# Mutating a nanobody against an Arthrobacter WGR domain protein

The target is a WGR domain-containing protein from Arthrobacter.

Target sequence: MSITVMYRRDSRGVLHFREAMYDVDSQEFMLTQGKVGNMGTSSASAGVDEAAAEKRFAAFAAKSAELGYAEIAAEEQFWVVAQYALKSAEGTERDRYLEYKARTALASYFSWRGLGSVEESEFAPGKLNIFTLVPDVPRAVKGMLVVLRDANLDFTKLSIGSAPVADTSSWKRRHPLPAKSPFTLD

Starting nanobody, numbered sequentially along its chain: QVQLQESGGGLVQPGSSLRLSCAASGFKGYPLRMHWVRQAPGKGPEWVSIIRIPTGTTNYATSVKGRFSISRDNPSKTLYLQMNSLRPEDSAVYYCARDLSSYYYSDPLEGDFYRGQGTQVTVSS

In silico complex, binder last:
């Protein structure tokens, strides 16, 4: 799976996205676009080999630049972390299943809405941290709450924190609110 | 193509300082943890240091604590190891490594990780 996502902020401050996606196994090339946080409009082409996909990615990049879209570097983006309180220090088989389910739900929900990417996750003492890299914190937090509540995934144990990628000292609790304590990853 | 490239090694006298660098390219996803590992001739690999990138938290092997400092310049994505008060027992090939494990205290010598080709550090009088 190859993915390219590009963004444009309009004159009202609304963030828009364009995404190109290629799956070599299914030979499908997919384009998606819309406002970040909303279900995007998609189209798909079947029977696209790797050489044709390269041409389509190049055309996508050129068209996106013409329309004023650009990539956002990771250092200009934000961490938004889904954190589950765990009873064990190292994670159980149930906690691994929770990790798998939560990651899958987030990845599916975020990819169609330009909300960002699910990165790595980690088990810290008594915590599962699932990292997402996002261009828009409020919309990502809202989407995260929606999808993890709807997936019925230990929602009462969920905290959410955010920080700019470029500023590791700026962690903020985003859920639950009001904040009763600082958000920490360990 | 995924690559880690170490540089900055050399031949120095005891008590000297060196700064190693590691450039990363071609990786999918943003790293959470990076390490320095070293291997002397005829010995097994030895873990040296870790940085946890989202927090800047660091830790060190007892043998180097207080003398070595790991850091990362997040905008340039360059990892560093500042090595002060070098000793002959610090002589080794030094590798940077990207940690792909699910535990943030995991052992990179037993975990899922990528490393570069290394840079040689030789400390001798």
């Amino acid at each position: 799976m190859s993915i390219t996502v590009m963004y444009r902020r309009d004159s009202r401050g609304v963030l828009h996205f364009r995404e190109a996606m290629y799956d070599v196994d299914s030979q499908e090339f997919m384009l998606t676009q819309g406002k970040v946080g909303n279900m995007g409009t998609s189209s798909a082409s079947a029977g696209v080999d790797e050489a044709a996909a390269e041409k389509r990615f190049a055309a996508f990049a050129a068209k996106s630049a013409e329309l004023g879209y650009a990539e956002i570097a990771a250092e200009e983006q934000f961490w938004v972390v889904a954190q589950y309180a765990l009873k064990s220090a190292e994670g159980t088989e149930r906690d691994r299943y929770l990790e798998y389910k939560a990651r899958t739900a987030l990845a599916s929900y975020f990819s169609w809405r330009g909300l960002g990417s699910v990165e790595e996750s980690e088990f810290a003492p008594g915590k599962l941290n699932i990292f997402t890299l996002v261009p828009d914190v409020p919309r990502a937090v809202k989407g995260m709450l929606v999808v993890l509540r709807d997936a019925n995934l230990d929602f009462t144990k969920l905290s959410i924190g955010s920080a700019p990628v470029a500023d590791t000292s700026s962690w903020k609790r985003r859920h639950p609110l009001p904040a009763k304590s600082p958000f920490t990853l360990d | 193509q995924v690559q880690l490239q170490e540089s900055g090694g050399g031949l120095v006298q005891p008590g000297s300082s060196l700064r190693l660098s590691c450039a990363a390219s071609g990786f999918k996803g943003y790293p959470l943890r990076m390490h320095w590992v070293r291997q002397a001739p005829g010995k097994g690999p030895e873990w040296v240091s870790i940085i946890r990138i989202p927090t800047g938290t660091t830790n060190y092997a007892t043998s180097v604590k207080g003398r070595f400092s790991i850091s990362r310049d997040n905008p340039s994505k360059t990892l560093y190891l500042q090595m002060n008060s070098l000793r002959p027992e610090d002589s080794a090939v030094y590798y940077c490594a990207r940690d792909l494990s699910s535990y943030y205290y995991s052992d990179p010598l037993e975990g899922d990780f990528y490393r570069g080709q290394g840079t040689q550090v030789t400390v001798s009088s």

Every structure and binding outcome here comes from prediction rather than measurement.

## Y30R and Y105N

In CDR1, Tyr30 rests against target Ala74, Trp79 and Val165 and makes a backbone hydrogen bond to Glu119. In CDR3, Tyr105 touches target Pro125. Would you keep a candidate with arginine and asparagine in their places?

Drop it; predicted binding suffers, so the starting design remains the reference, the best design so far. No reliable pose emerges. A charge may suit Tyr30's nonpolar patch poorly, but either mutation could be responsible.

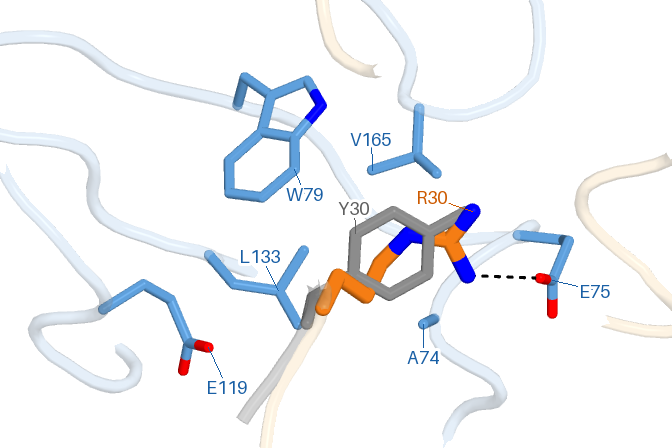
Y30R near target Ala74, Trp79 and Val165, with the old side chain gray, the new one orange and target residues blue. Dashes in these pictures mark polar contacts in a single prediction; the text goes by what most predictions agree on, which may be fewer bonds.

## S102K

Ser102 in CDR3 hydrogen-bonds to target Arg96 and pairs backbone to backbone with Phe123. Does the nanobody gain or lose affinity with lysine here?

It gains predicted affinity and becomes the reference. Lys102 keeps the backbone bond, lies against target Phe123 and forms a salt bridge with Glu99, while framework Pro75 picks up contact with target Glu75. Lysine probably helps by reaching an acid that serine cannot.

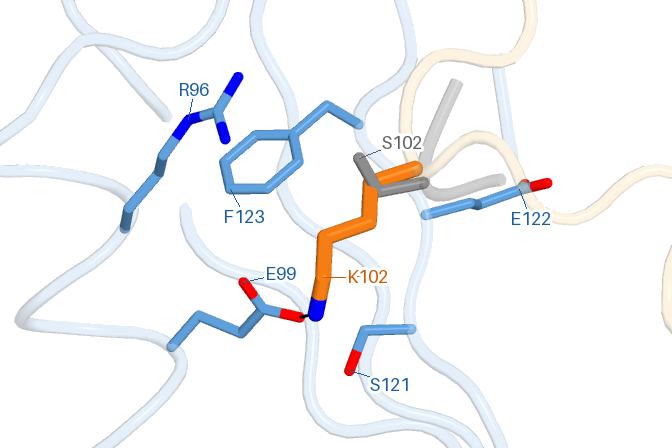
S102K with target Arg96, Glu99 and Phe123.

## Y30F and Y105N

In the new reference, Tyr30 also contacts target Leu133 and hydrogen-bonds to Glu75, while Tyr105 only grazes the target around Pro125. Does removing Tyr30's hydroxyl, together with Y105N, help or hurt?

It hurts predicted binding. Phe30 retains target Ala74, Trp79 and Val165 but loses Leu133 and both hydrogen bonds, and Asn105 makes no lasting contact. These losses may matter, though the two mutations' effects cannot be separated.

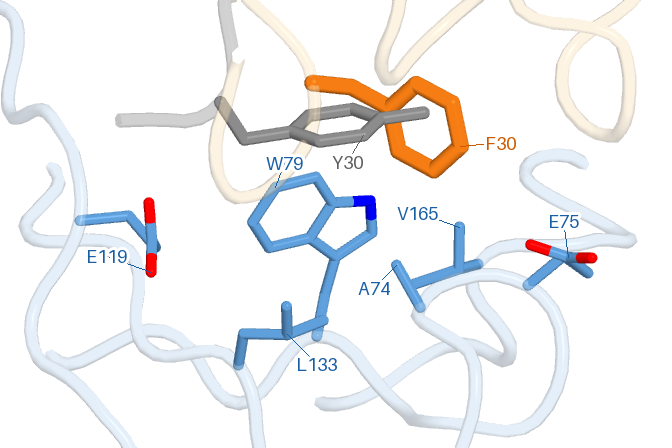
Y30F with target Ala74, Glu75, Trp79 and Val165.

## Y30L and K102S

Leucine replaces the Tyr30 ring beside target Trp79, and Lys102, the partner of target Glu99, returns to serine. Should this candidate be kept or dropped?

Drop it; binding is expected to weaken. Leu30 covers the nonpolar patch without tyrosine's hydrogen bonds, and Ser102 holds only the backbone bond to target Phe123. Since lysine has already beaten serine as a single mutation, the missing salt bridge probably explains part of the decline.

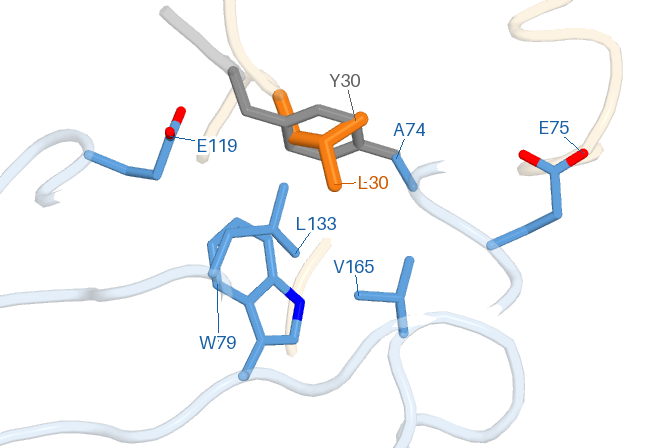
Y30L with target Ala74, Trp79 and Val165.

## L32K

Leu32 in CDR1 sits against target Glu120 and Phe131. Is affinity gained or lost when it becomes lysine?

Much of the predicted affinity is lost, and the candidate has no convincing pose. Although a target acid is nearby, this spot seems to need nonpolar packing on Phe131. Partly burying a lysine can cost more in lost hydration than a salt bridge repays.

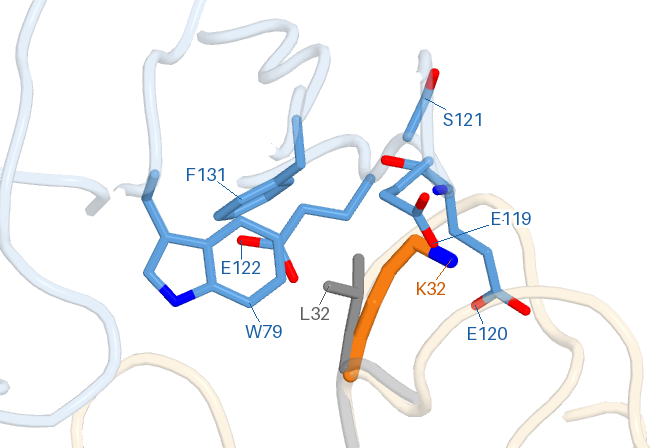
L32K laid onto the reference pose, with target Glu120, Glu122 and Phe131.

## R52K and Y103L

Arg52 in CDR2 forms salt bridges with target Glu122 and Asp186 and touches Leu185. Tyr103 in CDR3 hydrogen-bonds to target Arg96 and leans on Phe123. Do lysine at 52 and leucine at 103 help or hurt?

They hurt computed binding. Lys52 finds no stable partner, and Leu103 only brushes the target. Lysine may lack the hydrogen-bonding geometry needed here, and leucine has neither tyrosine's ring nor its hydroxyl, so both could contribute.

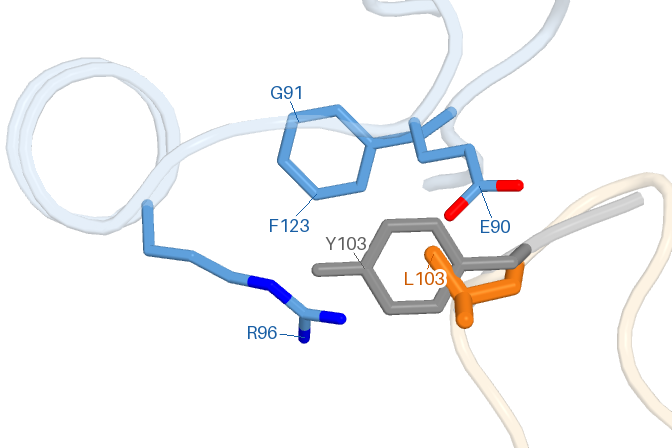
Y103L with target Glu90, Arg96 and Phe123.

## G29Y and D99K

Gly29 in CDR1 lightly touches target Glu119, as Asp99 in CDR3 does target Glu120. Would you keep tyrosine at 29 with lysine at 99?

Drop them; modelled binding suffers. Tyr29 contacts target Trp79 and hydrogen-bonds to Glu119 and Glu120, while Lys99 has no consistent contact. The pose shifts, adding a salt bridge from binder Lys28 to target Glu119 but pulling Tyr30 off target Ala74, Trp79 and Glu119. The new contacts apparently fail to repay those displaced.

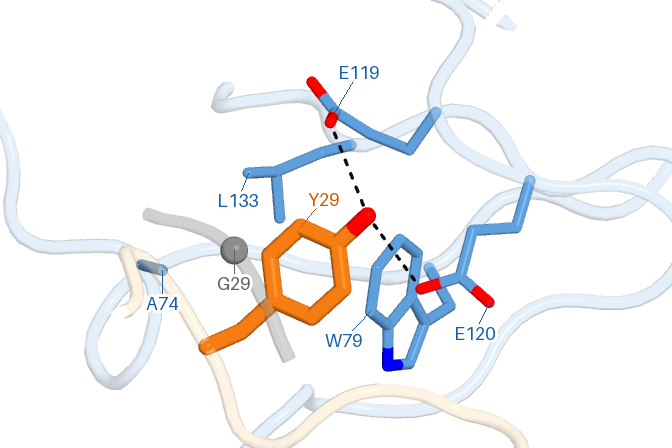
G29Y with target Trp79, Glu119 and Glu120, the old binder laid onto the new pose.

## Y30D

Aspartate replaces Tyr30, whose ring lies on target Ala74, Trp79, Leu133 and Val165. Does the candidate gain or lose affinity?

It loses predicted affinity. Asp30 merely skims target Glu120, and binder Pro54 loses contact with target Trp79. A short, charged side chain is probably a poor match for a nonpolar patch bordered by glutamates.

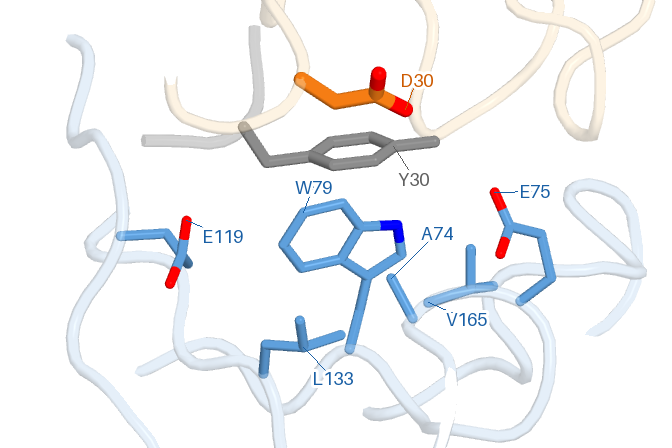
Y30D with target Glu75, Trp79, Glu119 and Val165.

## G56L

Gly56 in CDR2 makes only glancing contact with target Thr168. Does leucine here help or hurt?

It hurts, according to the prediction. Leu56 engages target Thr168 no more than glycine does, and binder Pro75 loses its contact with target Glu75. The local contacts explain little; perhaps the loop relies on backbone angles that glycine adopts most easily.

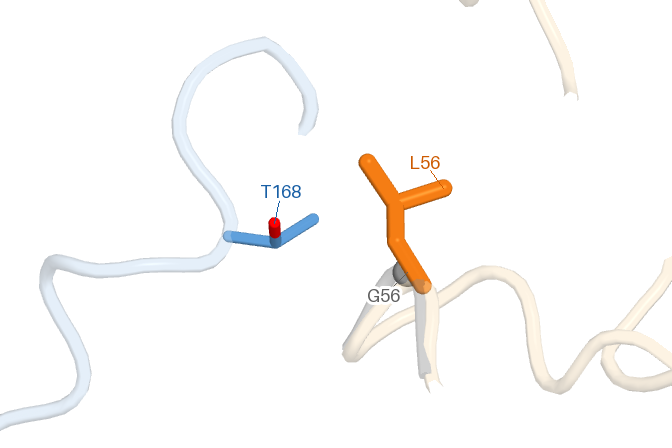
G56L beside target Thr168.

## R52S

Serine replaces Arg52, which bridges target Glu122 and Asp186 and lies along Leu185. Is this a mutation to keep or drop?

Drop it; predicted binding suffers badly, and no dependable pose is found. Serine is uncharged and probably too short to reach either acid. As the only mutation, it marks position 52 as an important part of the modelled interface.

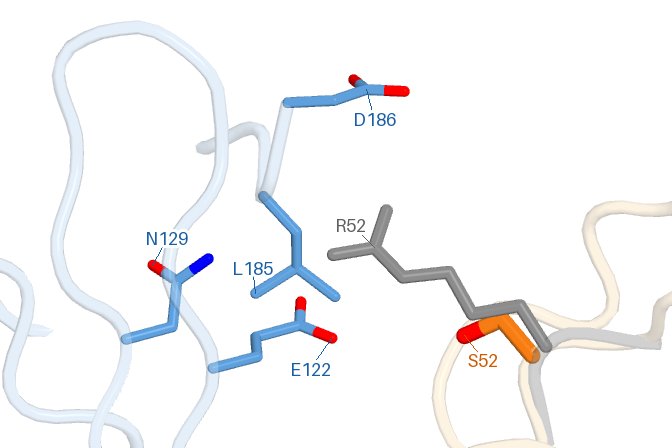
R52S with target Glu122, Leu185 and Asp186.

## R33S and R98Y

Arg33 in CDR1 forms a salt bridge with target Glu122, and Arg98 in CDR3 forms one with target Glu120. Does affinity rise or fall with serine at 33 and tyrosine at 98?

Computed affinity falls sharply, and the nanobody's placement becomes uncertain. Removing two positive partners from this acidic strand is the likely cause, though the candidate cannot show which arginine matters more.

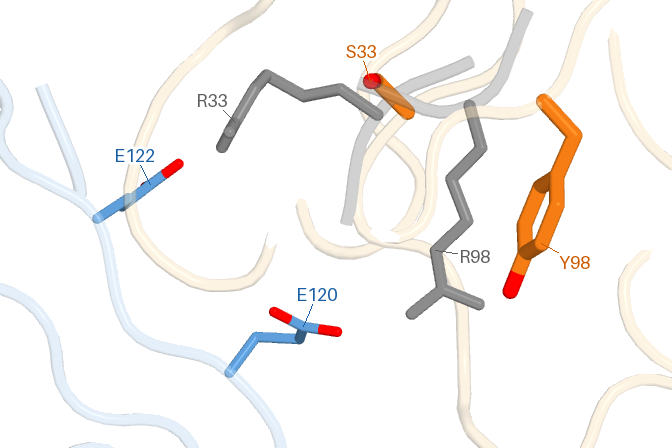
R33S and R98Y with target Glu120 and Glu122.

## Y30I and Y105N

Isoleucine replaces Tyr30, which covers the target's Trp79 patch and bonds to Glu75 and Glu119. Asparagine replaces Tyr105, loosely touching target Pro125. Does the pair help or hurt?

It helps predicted binding, and both mutations join S102K in the reference. Ile30 contacts target Ala74, Trp79 and Val165, while Asn105 just grazes target Pro125.

The candidate with Y30F and Y105N differs only at position 30, so isoleucine outperforms phenylalanine here, and tyrosine's hydrogen bonds appear dispensable. Both replacements touch the same residues, so the contacts do not explain the gap. Isoleucine's branched shape may simply fit better.

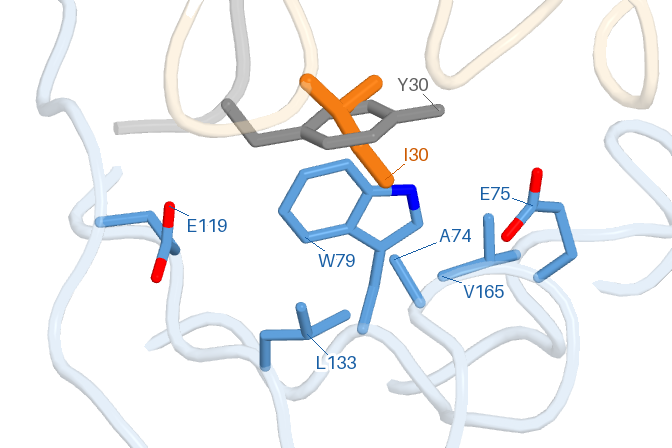
Y30I with target Ala74, Trp79 and Val165.

## G56Y

Gly56, still at the fringe of target Thr168, becomes tyrosine. Would you keep this candidate or drop it?

Drop it; expected binding is far weaker, with no trustworthy pose. Leucine and tyrosine both do worse than glycine, which suggests that this part of CDR2 needs either glycine's flexibility or its small size.

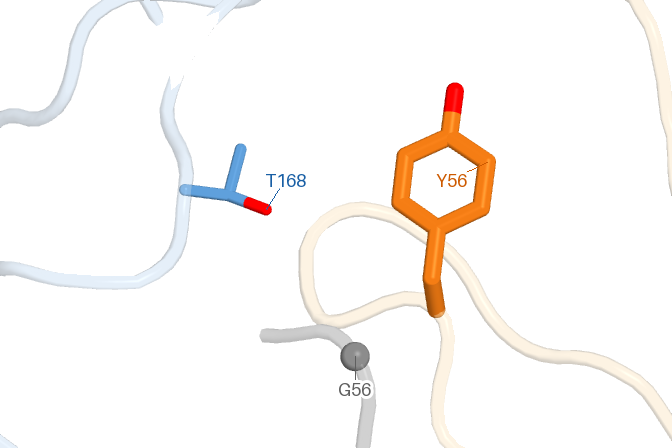
G56Y beside target Thr168.

## R52H and T57K

Arg52 now forms a salt bridge with target Glu122, and both touches Leu185 and bonds to its backbone. Thr57, also in CDR2, has no regular target partner. Is affinity gained or lost with histidine at 52 and lysine at 57?

Predicted affinity is gained, and both mutations are carried into the reference. His52 hydrogen-bonds to target Glu122, Lys57 forms a salt bridge with target Asp186, and binder Tyr104 adds contact with Glu122. The pair may succeed by giving each acid its own partner, but neither mutation is tested alone.

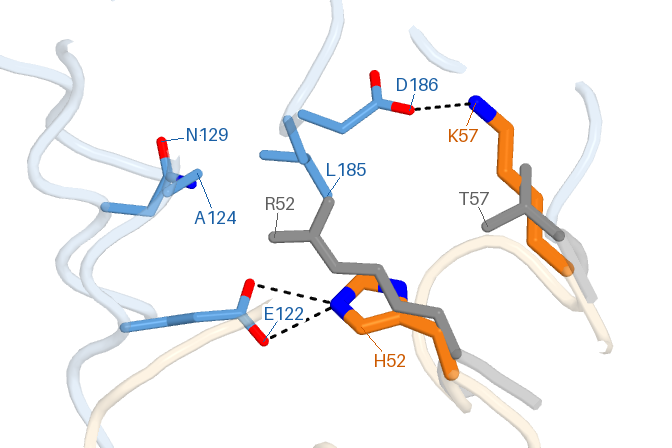
R52H and T57K with target Glu122, Leu185 and Asp186.

## T55L and K57R

Thr55 in CDR2 touches target Leu185 and makes a backbone hydrogen bond to Thr168, while Lys57 pairs with target Asp186. Do leucine at 55 and arginine at 57 help or hurt?

They hurt modelled binding. Arg57 preserves the salt bridge and Leu55 still meets target Leu185, but the bond to Thr168 disappears. That hints at position 55 as the cause, without clearing the arginine.

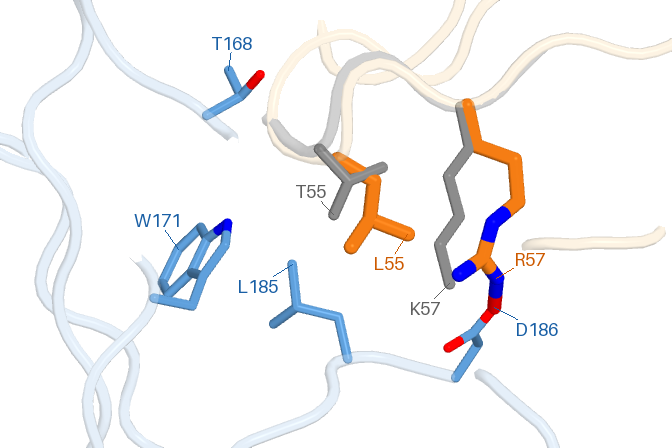
T55L and K57R with target Thr168, Leu185 and Asp186.

## H52T and P54G

His52 hydrogen-bonds to target Glu122. Pro54 in CDR2 nestles against target Trp79 and Phe131 and makes a backbone hydrogen bond to Trp171. Are threonine at 52 and glycine at 54 worth keeping?

Drop them; predicted binding suffers greatly, and no clear pose remains. Threonine may fall short of the acid, while glycine removes the ring that both fills space and stiffens the loop. Either loss could dominate.

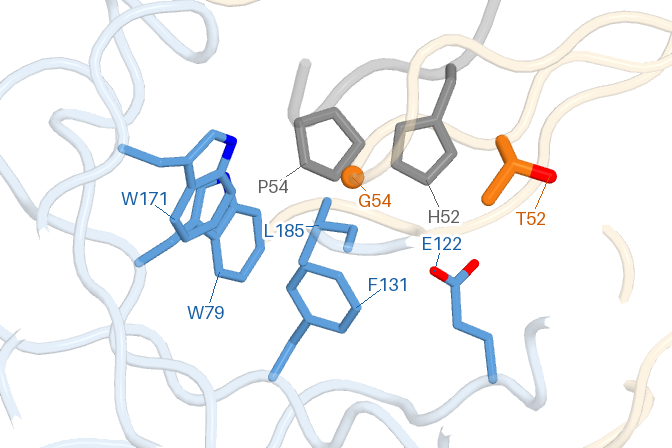
H52T and P54G with target Trp79, Glu122, Phe131 and Trp171.

## G29S and P54S

Serines replace Gly29, which scarcely meets target Glu119, and Pro54, which sits on target Trp79 and Phe131. Does this candidate gain or lose affinity?

It loses a great deal of predicted affinity and cannot be placed reliably. Both candidates lacking Pro54 fare very poorly, which points to the proline, although each carries a second mutation.

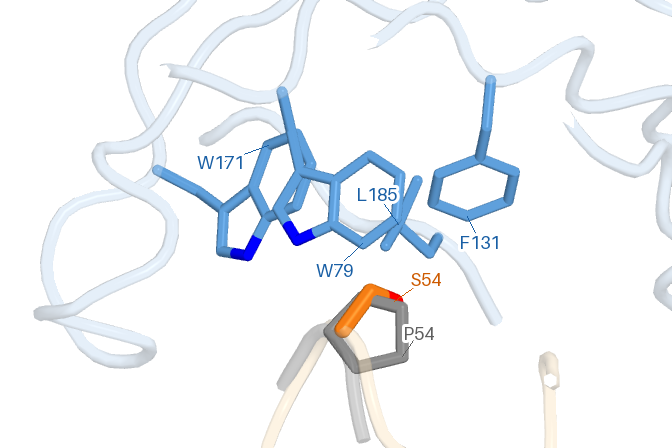
P54S laid onto the reference pose, with target Trp79, Phe131 and Trp171.

## What this target wants from a binder

The best design overall carries Y30I, R52H, T57K, S102K and Y105N. Its predicted binding is far better than that of the starting nanobody, and its interface is modelled with moderate confidence.

Its sequence: QVQLQESGGGLVQPGSSLRLSCAASGFKGIPLRMHWVRQAPGKGPEWVSIIHIPTGKTNYATSVKGRFSISRDNPSKTLYLQMNSLRPEDSAVYYCARDLSKYYNSDPLEGDFYRGQGTQVTVSS

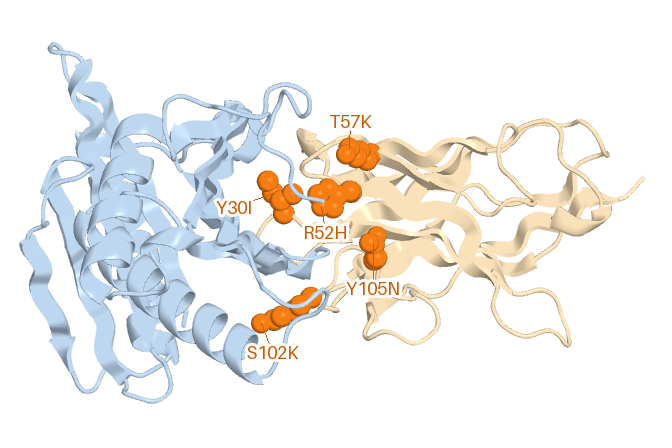
The whole final complex, with the target pale blue, the binder pale orange and side chains that differ from the start as orange spheres.

The predictions favor positive or hydrogen-bonding partners for the target's acids: binder Arg33 and His52 for Glu122, Arg98 for Glu120, Lys57 for Asp186, and Lys102 for Glu99. Placement appears to matter as much as charge.

They also favor compact nonpolar side chains on the target's Trp79 and Phe131 surface, supplied by binder Ile30, Leu32 and Pro54. In CDR3, Lys102 and Tyr104 pair their backbones with target Phe123, while Tyr103 offers a ring to that residue and a hydrogen bond to target Arg96. In CDR2, the preferred design retains Thr55 and Gly56 beside target Thr168.

As single mutations, the predictions disfavor aspartate at binder position 30, lysine at 32, serine at 52 and bulky residues at 56. Evidence from paired mutations, which is less direct, argues against giving up Arg33, Pro54, Arg98 or Tyr103, and against adding bulk at 29 that may push position 30 off its patch.